# Substitutions in a minibinder against a core-binding domain protein

The target was a core-binding (CB) domain-containing protein from the Bacteroidota/Chlorobiota group.

Target sequence: MNEAYNLLVNEKEKFLHFFKHRFPVFHNSNVFYRDIEYSVRYYLESRNVKLNTNTLIKVTGELIRYFETNTIFVYMSPKTWMINYPEFVTAPPVVETEAGVTK

Starting binder: SDAELKREQDELTERLVEKIDEDDFEAAAEIIREAERVARKVVNPQLKRILEHNAAMMLRLLERVEAE

Predicted structure:
């Protein structure tokens, strides 16, 4: 239990990139509980850790709480967060939007 | 404004999850269509991409839940 949680926290950047690869998220986009849980299960399996369902739910909840405490996940509503992770911008910084605005 | 459109989509997202939890998939699908319409109104290109992506992820979520 604590070992799986500790693994995820110690490797949180790798976990977030794994999550992004499966569920393409951008900085300030939404994330859903079901997608987080799926990603926790398969990330841990890739590290040769398999959890039963009850334990998976507990570890997922603790990881979400960890991300909330560190302001990586911003709570929106039940089972929904906004990701605050500026590394996940997929476009160069926008200087001006003149081409998109002048139309 | 773009800020109001973001807030509208956030409210739609909360309602989507509620309708999915209630097994009201017709209402969920209508919510997703409204989220798509909100995203199309956004002026700022980066925010627009984010909101269009959010709506796409709502659809993927509904599809996964329906398949279960």

All structures and outcomes here were computed rather than measured, and real binding may differ.

## 1. R49E and R64H

Substituting R49E and R64H in the binder's third helix was predicted to be deleterious. R49 had rested against target T90, whereas glutamate only grazed T90 and F26. Histidine lost the salt bridge from R64 to target D35. Either change could have been responsible, and the starting binder remained the running best.

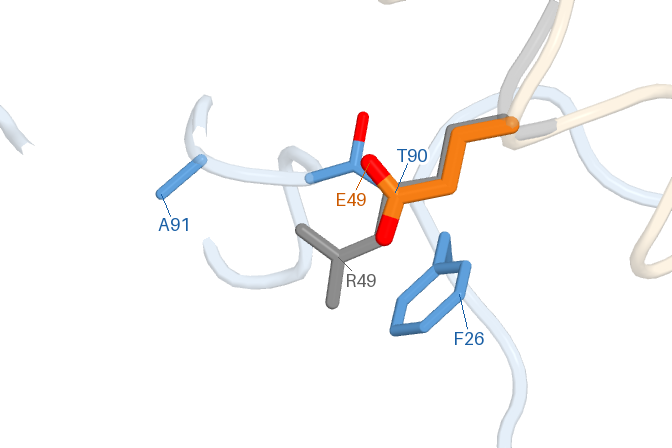
R49E beside target F26, T90 and A91, with the old side chain gray, the new one orange and target residues blue. In every panel, a dashed line is a polar contact in that particular model; the description keeps to bonds found in a majority of the models.

## 2. R49K and E68A

Together, R49K and E68A were predicted to be neutral and were not kept. Lysine met target P92 instead of T90, and alanine gave up the terminal salt bridge to target R34. Binder D21 now paired with R34 and binder R64 leaned on target F23, which may have compensated.

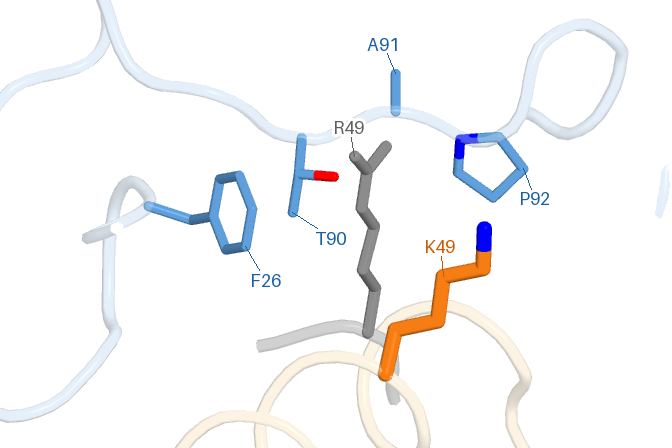
R49K with target F26, T90, A91 and P92.

## 3. P45A

P45A left computed binding about level with the running best and was not adopted. Neither proline nor alanine made lasting target contact from this position in the third helix.

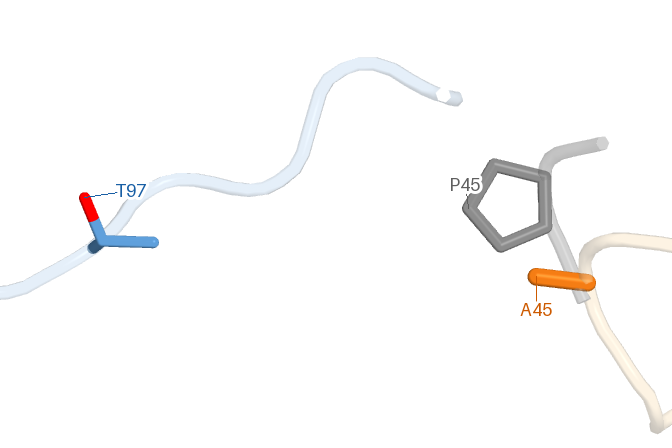
P45A with target T97.

## 4. L61Y and V65A

With L61Y and V65A, computed binding went down. Tyrosine lay against target F32 and R34 as leucine had, but alanine lost valine's contact with R34, and binder N54 left target S29. The bulkier ring or the lost packing could each have explained the decline.

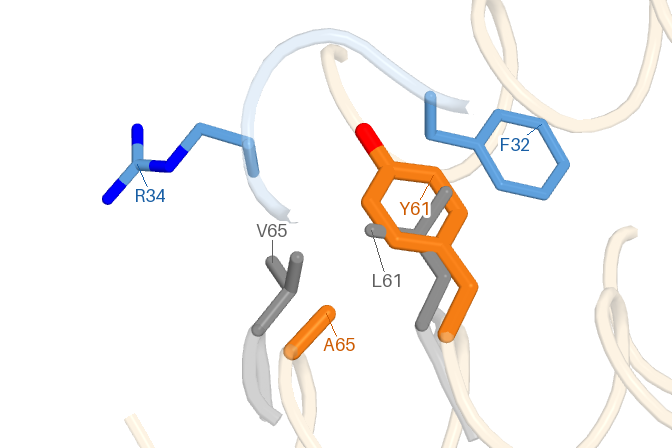
L61Y and V65A with target F32 and R34.

## 5. D21N

D21N, in the first helix, was computed to be unfavorable. Aspartate had formed a salt bridge with target K79, while asparagine held no stable contact. Since the two are nearly the same size, the negative charge was probably what mattered.

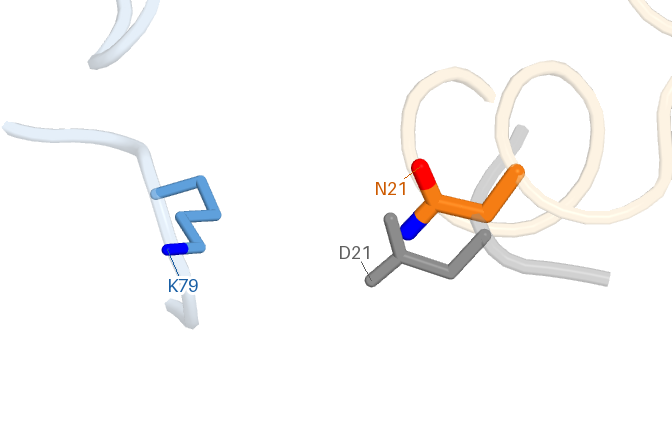
D21N with target K79.

## 6. K6A and D10M

Computed binding went down sharply with K6A and D10M in the first helix. Alanine lost a glancing contact with target M82, and methionine touched target M76 as aspartate had. Elsewhere, binder T13, E14 and D21 gained contacts with target T80, P78 and R34, respectively, while binder N54 and M57 lost target S29 and F23. The binder may have shifted at the third helix's expense.

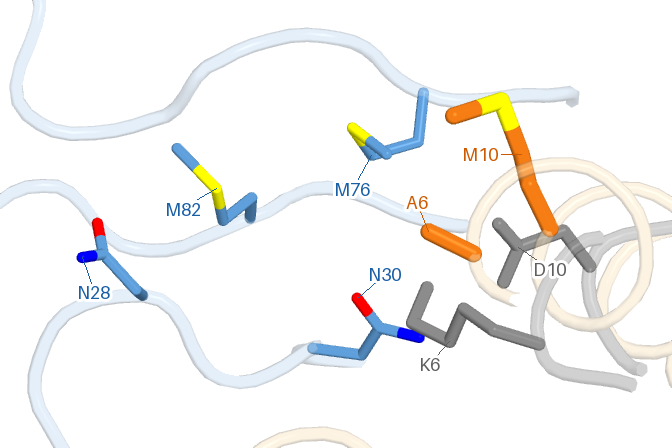
D10M and K6A with target N28, N30, M76 and M82.

## 7. H53E and E68L

The pair H53E and E68L was predicted to be strongly deleterious, leaving no reliable binding mode. H53 had hydrogen-bonded to the backbone of target P24 and nestled against P24 and F26, while E68 had paired with target R34. Because the second design had tolerated losing that salt bridge, a charge beside the nonpolar target loop was the likelier cause.

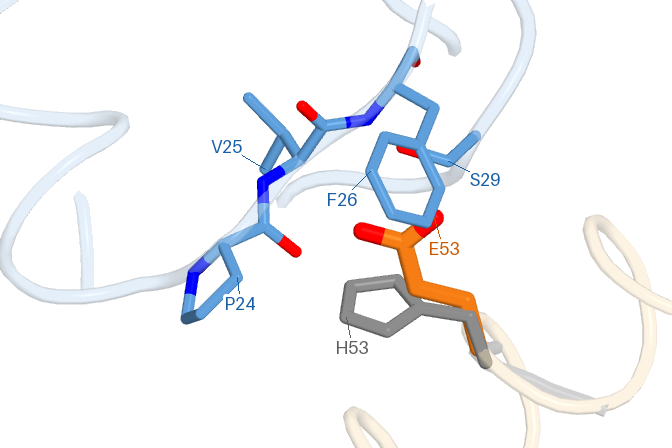
H53E overlaid on the earlier design's pose, with target P24, V25, F26 and S29.

## 8. R49K

On its own, R49K was predicted to be neutral, and the running best was unchanged. Lysine lost arginine's contact with target T90, while binder R64 gained one with target Y38. Arginine thus appeared replaceable here.

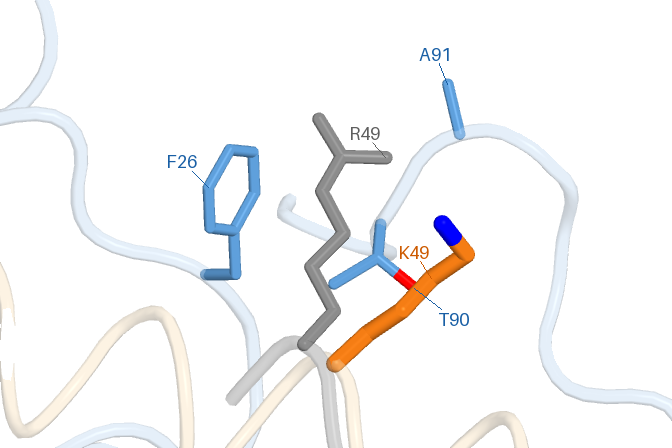
R49K with target F26, T90 and A91.

## 9. R64A

R64A made computed binding go up, and this design became the running best. Alanine gave up the salt bridge to target D35 and merely brushed R34, so the contacts did not explain the gain. Exposed salt bridges often contribute little, and alanine favors helices. In hindsight, losing this bridge was unlikely to explain the first design's decline by itself.

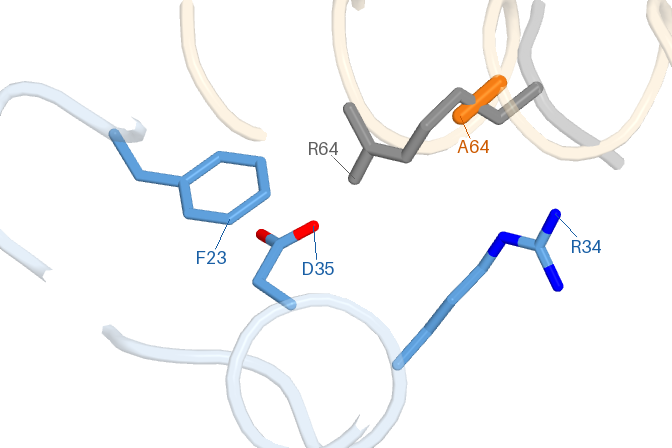
R64A with target F23, R34 and D35.

## 10. R60M

Added to the new running best, R60M was computed to be unfavorable. Arginine in the third helix had lain against target P24, whereas methionine met F23 instead. A nonpolar contact with that ring apparently could not replace what arginine supplied.

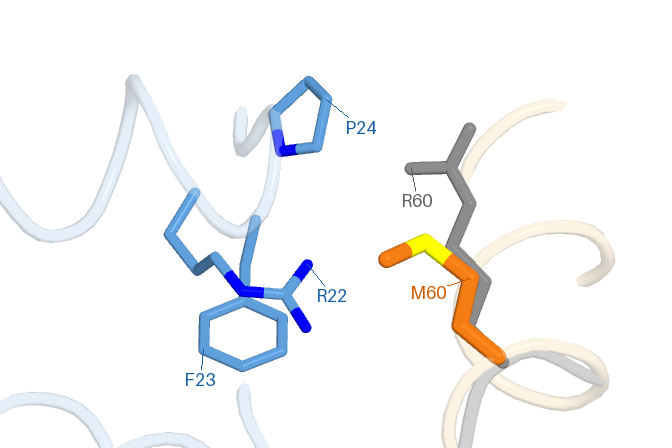
R60M with target R22, F23 and P24.

## 11. N54Y

N54Y was predicted to be highly deleterious, and the complex could no longer be modelled with confidence. Asparagine had fitted against target N30 and hydrogen-bonded to its backbone. A large aromatic ring probably could neither fit that space nor reproduce the bond.

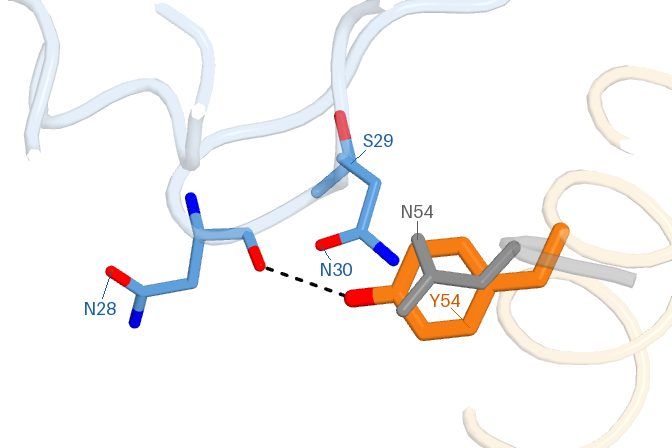
N54Y with target N28, S29 and N30.

## 12. R49H and N54L

Computed binding went down steeply with R49H and N54L, again without a dependable pose. These replaced the arginine against target T90 and the asparagine bonded to target N30. Leucine resembles asparagine in size, but its side chain cannot hydrogen-bond. That suggested a need for the amide, although R49H may have contributed.

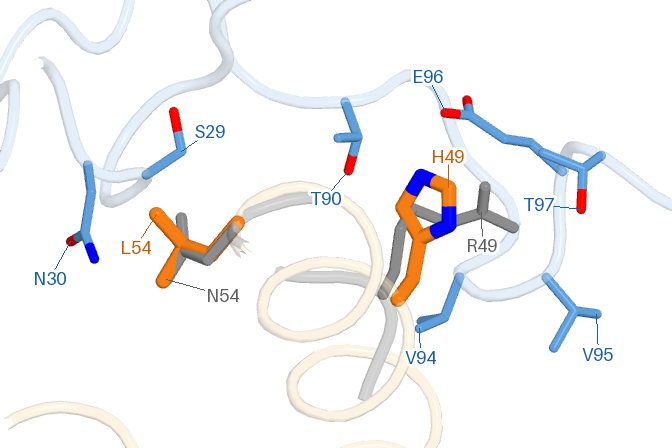
R49H and N54L overlaid on the earlier design's pose, with target S29, N30, T90 and V94 through T97.

## 13. E14W and Q46H

Combining E14W and Q46H was computed to be very unfavorable. Tryptophan in the first helix touched target S77 as glutamate had. Histidine in the third skimmed target V89, where glutamine had made no persistent contact. These small differences did not account for so large a drop.

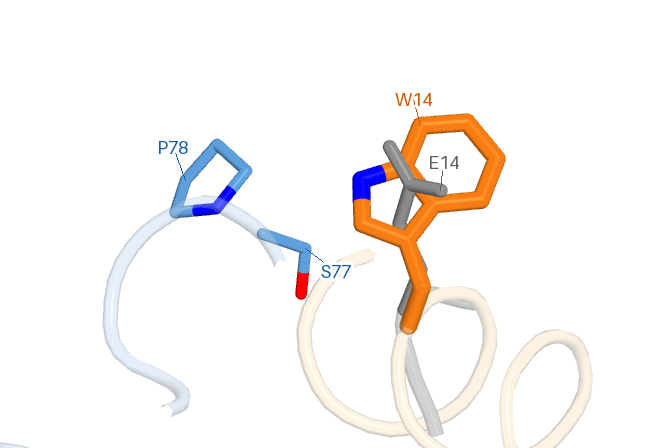
E14W with target S77 and P78.

## 14. R60N

With R60N, computed binding went down. The short asparagine lost arginine's contact with target P24 and found no other. Taken with R60M, this suggested that arginine's reach, its charge or both were useful.

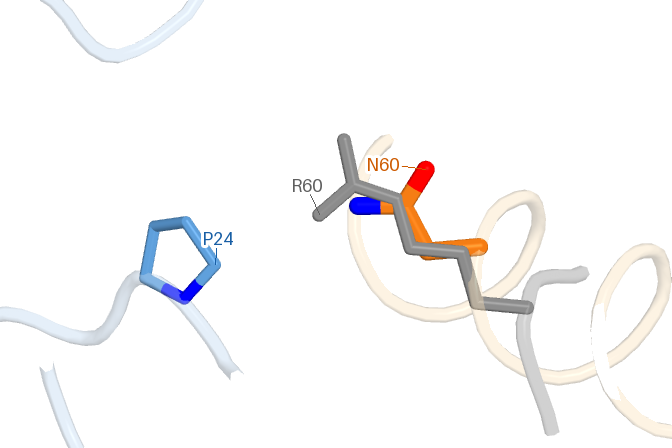
R60N with target P24.

## 15. D10E and I50V

Though chemically conservative, D10E and I50V were predicted to be strongly deleterious together. Glutamate preserved the contact with target M76, while valine, in the third helix, met target F26 instead of isoleucine's partners N28 and S29. Altered packing along that stretch was a possible cause, but both poorly faring pairs with a D10 substitution also left that position under suspicion.

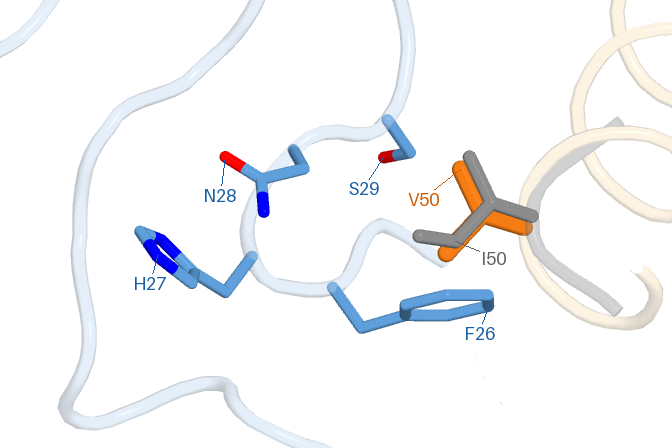
I50V with target F26, H27, N28 and S29.

## 16. H53Q

H53Q was predicted to be beneficial and joined R64A in the running best. Glutamine retained both the hydrogen bond to the backbone of target P24 and the packing against P24 and F26. The unchanged contacts offered no explanation, though a flexible, uncharged side chain may have fitted the loop more easily.

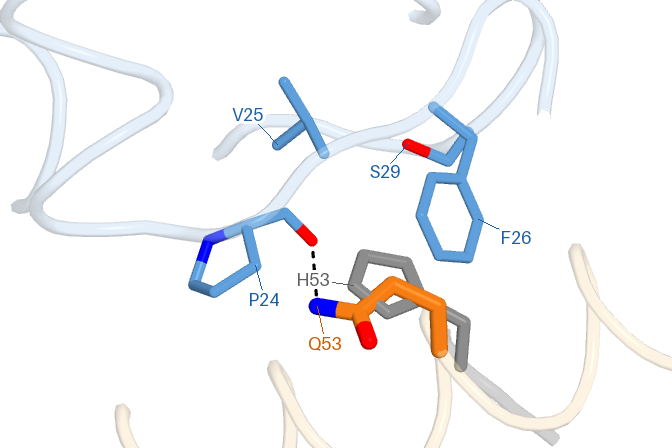
H53Q with target P24, V25, F26 and S29.

## 17. R49I and Q53I

Computed binding went up again with R49I and Q53I, and both were carried forward. I49 kept the contact with target T90, and I53 stayed against target P24 and F26 without the hydrogen bond. Binder M57 gained contacts with target P24 and F32, while binder I50 eased away from target N28 and S29. Nonpolar packing seemed to outweigh the lost bond, though neither substitution could be credited alone.

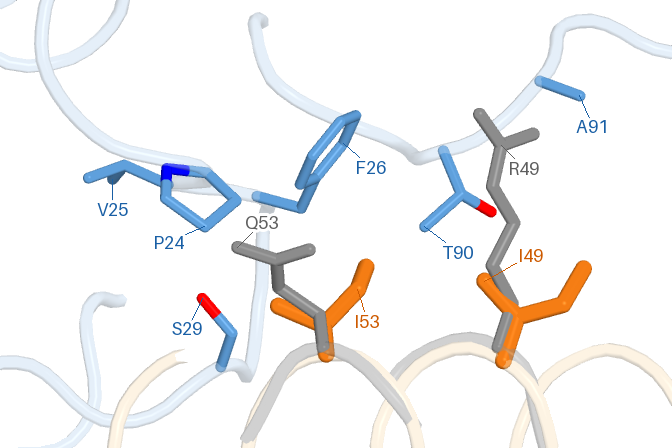
Q53I and R49I with target P24, V25, F26, S29, T90 and A91.

## 18. R37A

R37A was predicted to be neutral and was not retained. This position in the binder's second helix had no sustained target contact with either side chain.

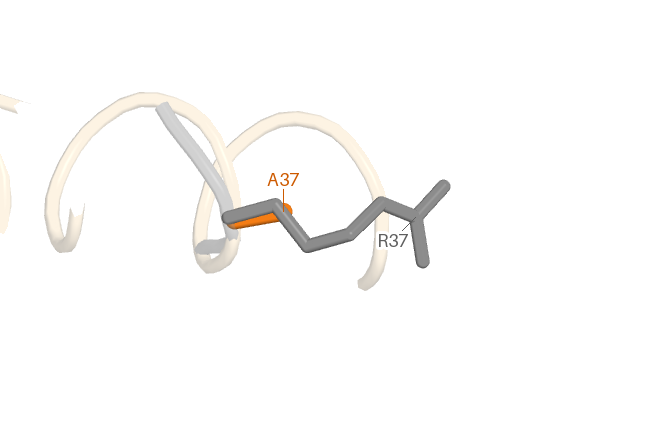
R37A, with no target residue close enough to be drawn.

## 19. I50E

I50E was computed to be strongly unfavorable, and no trustworthy pose emerged. Isoleucine had made only light contact with target F26 through S29 and T90. Even so, a carboxylate there would probably have been partly shielded from water without a compensating charge.

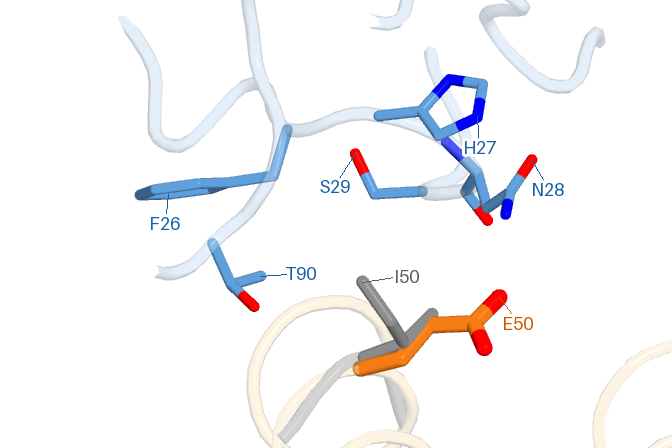
I50E overlaid on the earlier design's pose, with target F26, H27, N28, S29 and T90.

## The final design and the target's preferences

The best design was the seventeenth, carrying R49I, H53I and R64A. Its computed binding was far above that of the starting binder, and its interface was predicted with confidence.

Final binder: SDAELKREQDELTERLVEKIDEDDFEAAAEIIREAERVARKVVNPQLKIILEINAAMMLRLLEAVEAE

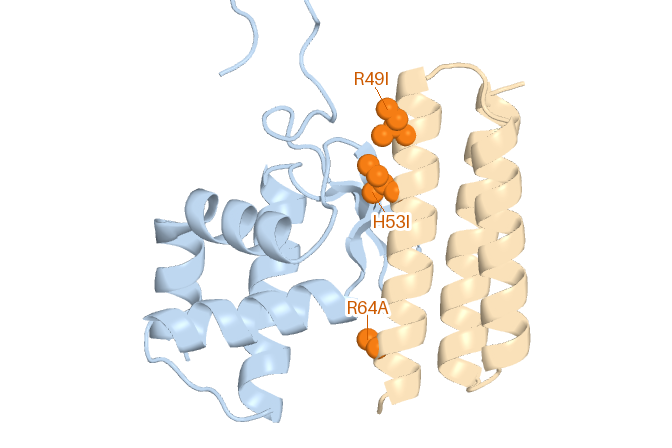
The final complex, with the target pale blue, the binder pale orange and side chains that differ from the start as orange spheres.

The predictions favored a largely nonpolar face on the binder's third helix. I49 met target T90, I53 covered target P24 and F26, and isoleucine remained the preferred neighbor at binder position 50. Binder M57 lay against target F23, P24, F32 and D35. Target F32 was also contacted by binder T13, V17, M58 and L61, and target R34 by binder L61 and V65, although most of these positions were never varied.

Among polar residues, the predictions favored asparagine at binder position 54 for the backbone of target N30, aspartate at 21 for target K79, and arginine at 60 beside the target's F23–P24 loop. The salt bridges from binder positions 64 and 68 appeared dispensable, and alanine was preferred at 64.

The clearest changes to avoid were a negative charge at binder position 50, a bulky ring at 54, removal of the charge at 21, and methionine or asparagine at 60. Glutamate at 49 or 53, leucine at 54, and substitutions at 10 or 14 also warranted caution, though each was computed to be unfavorable only alongside another change.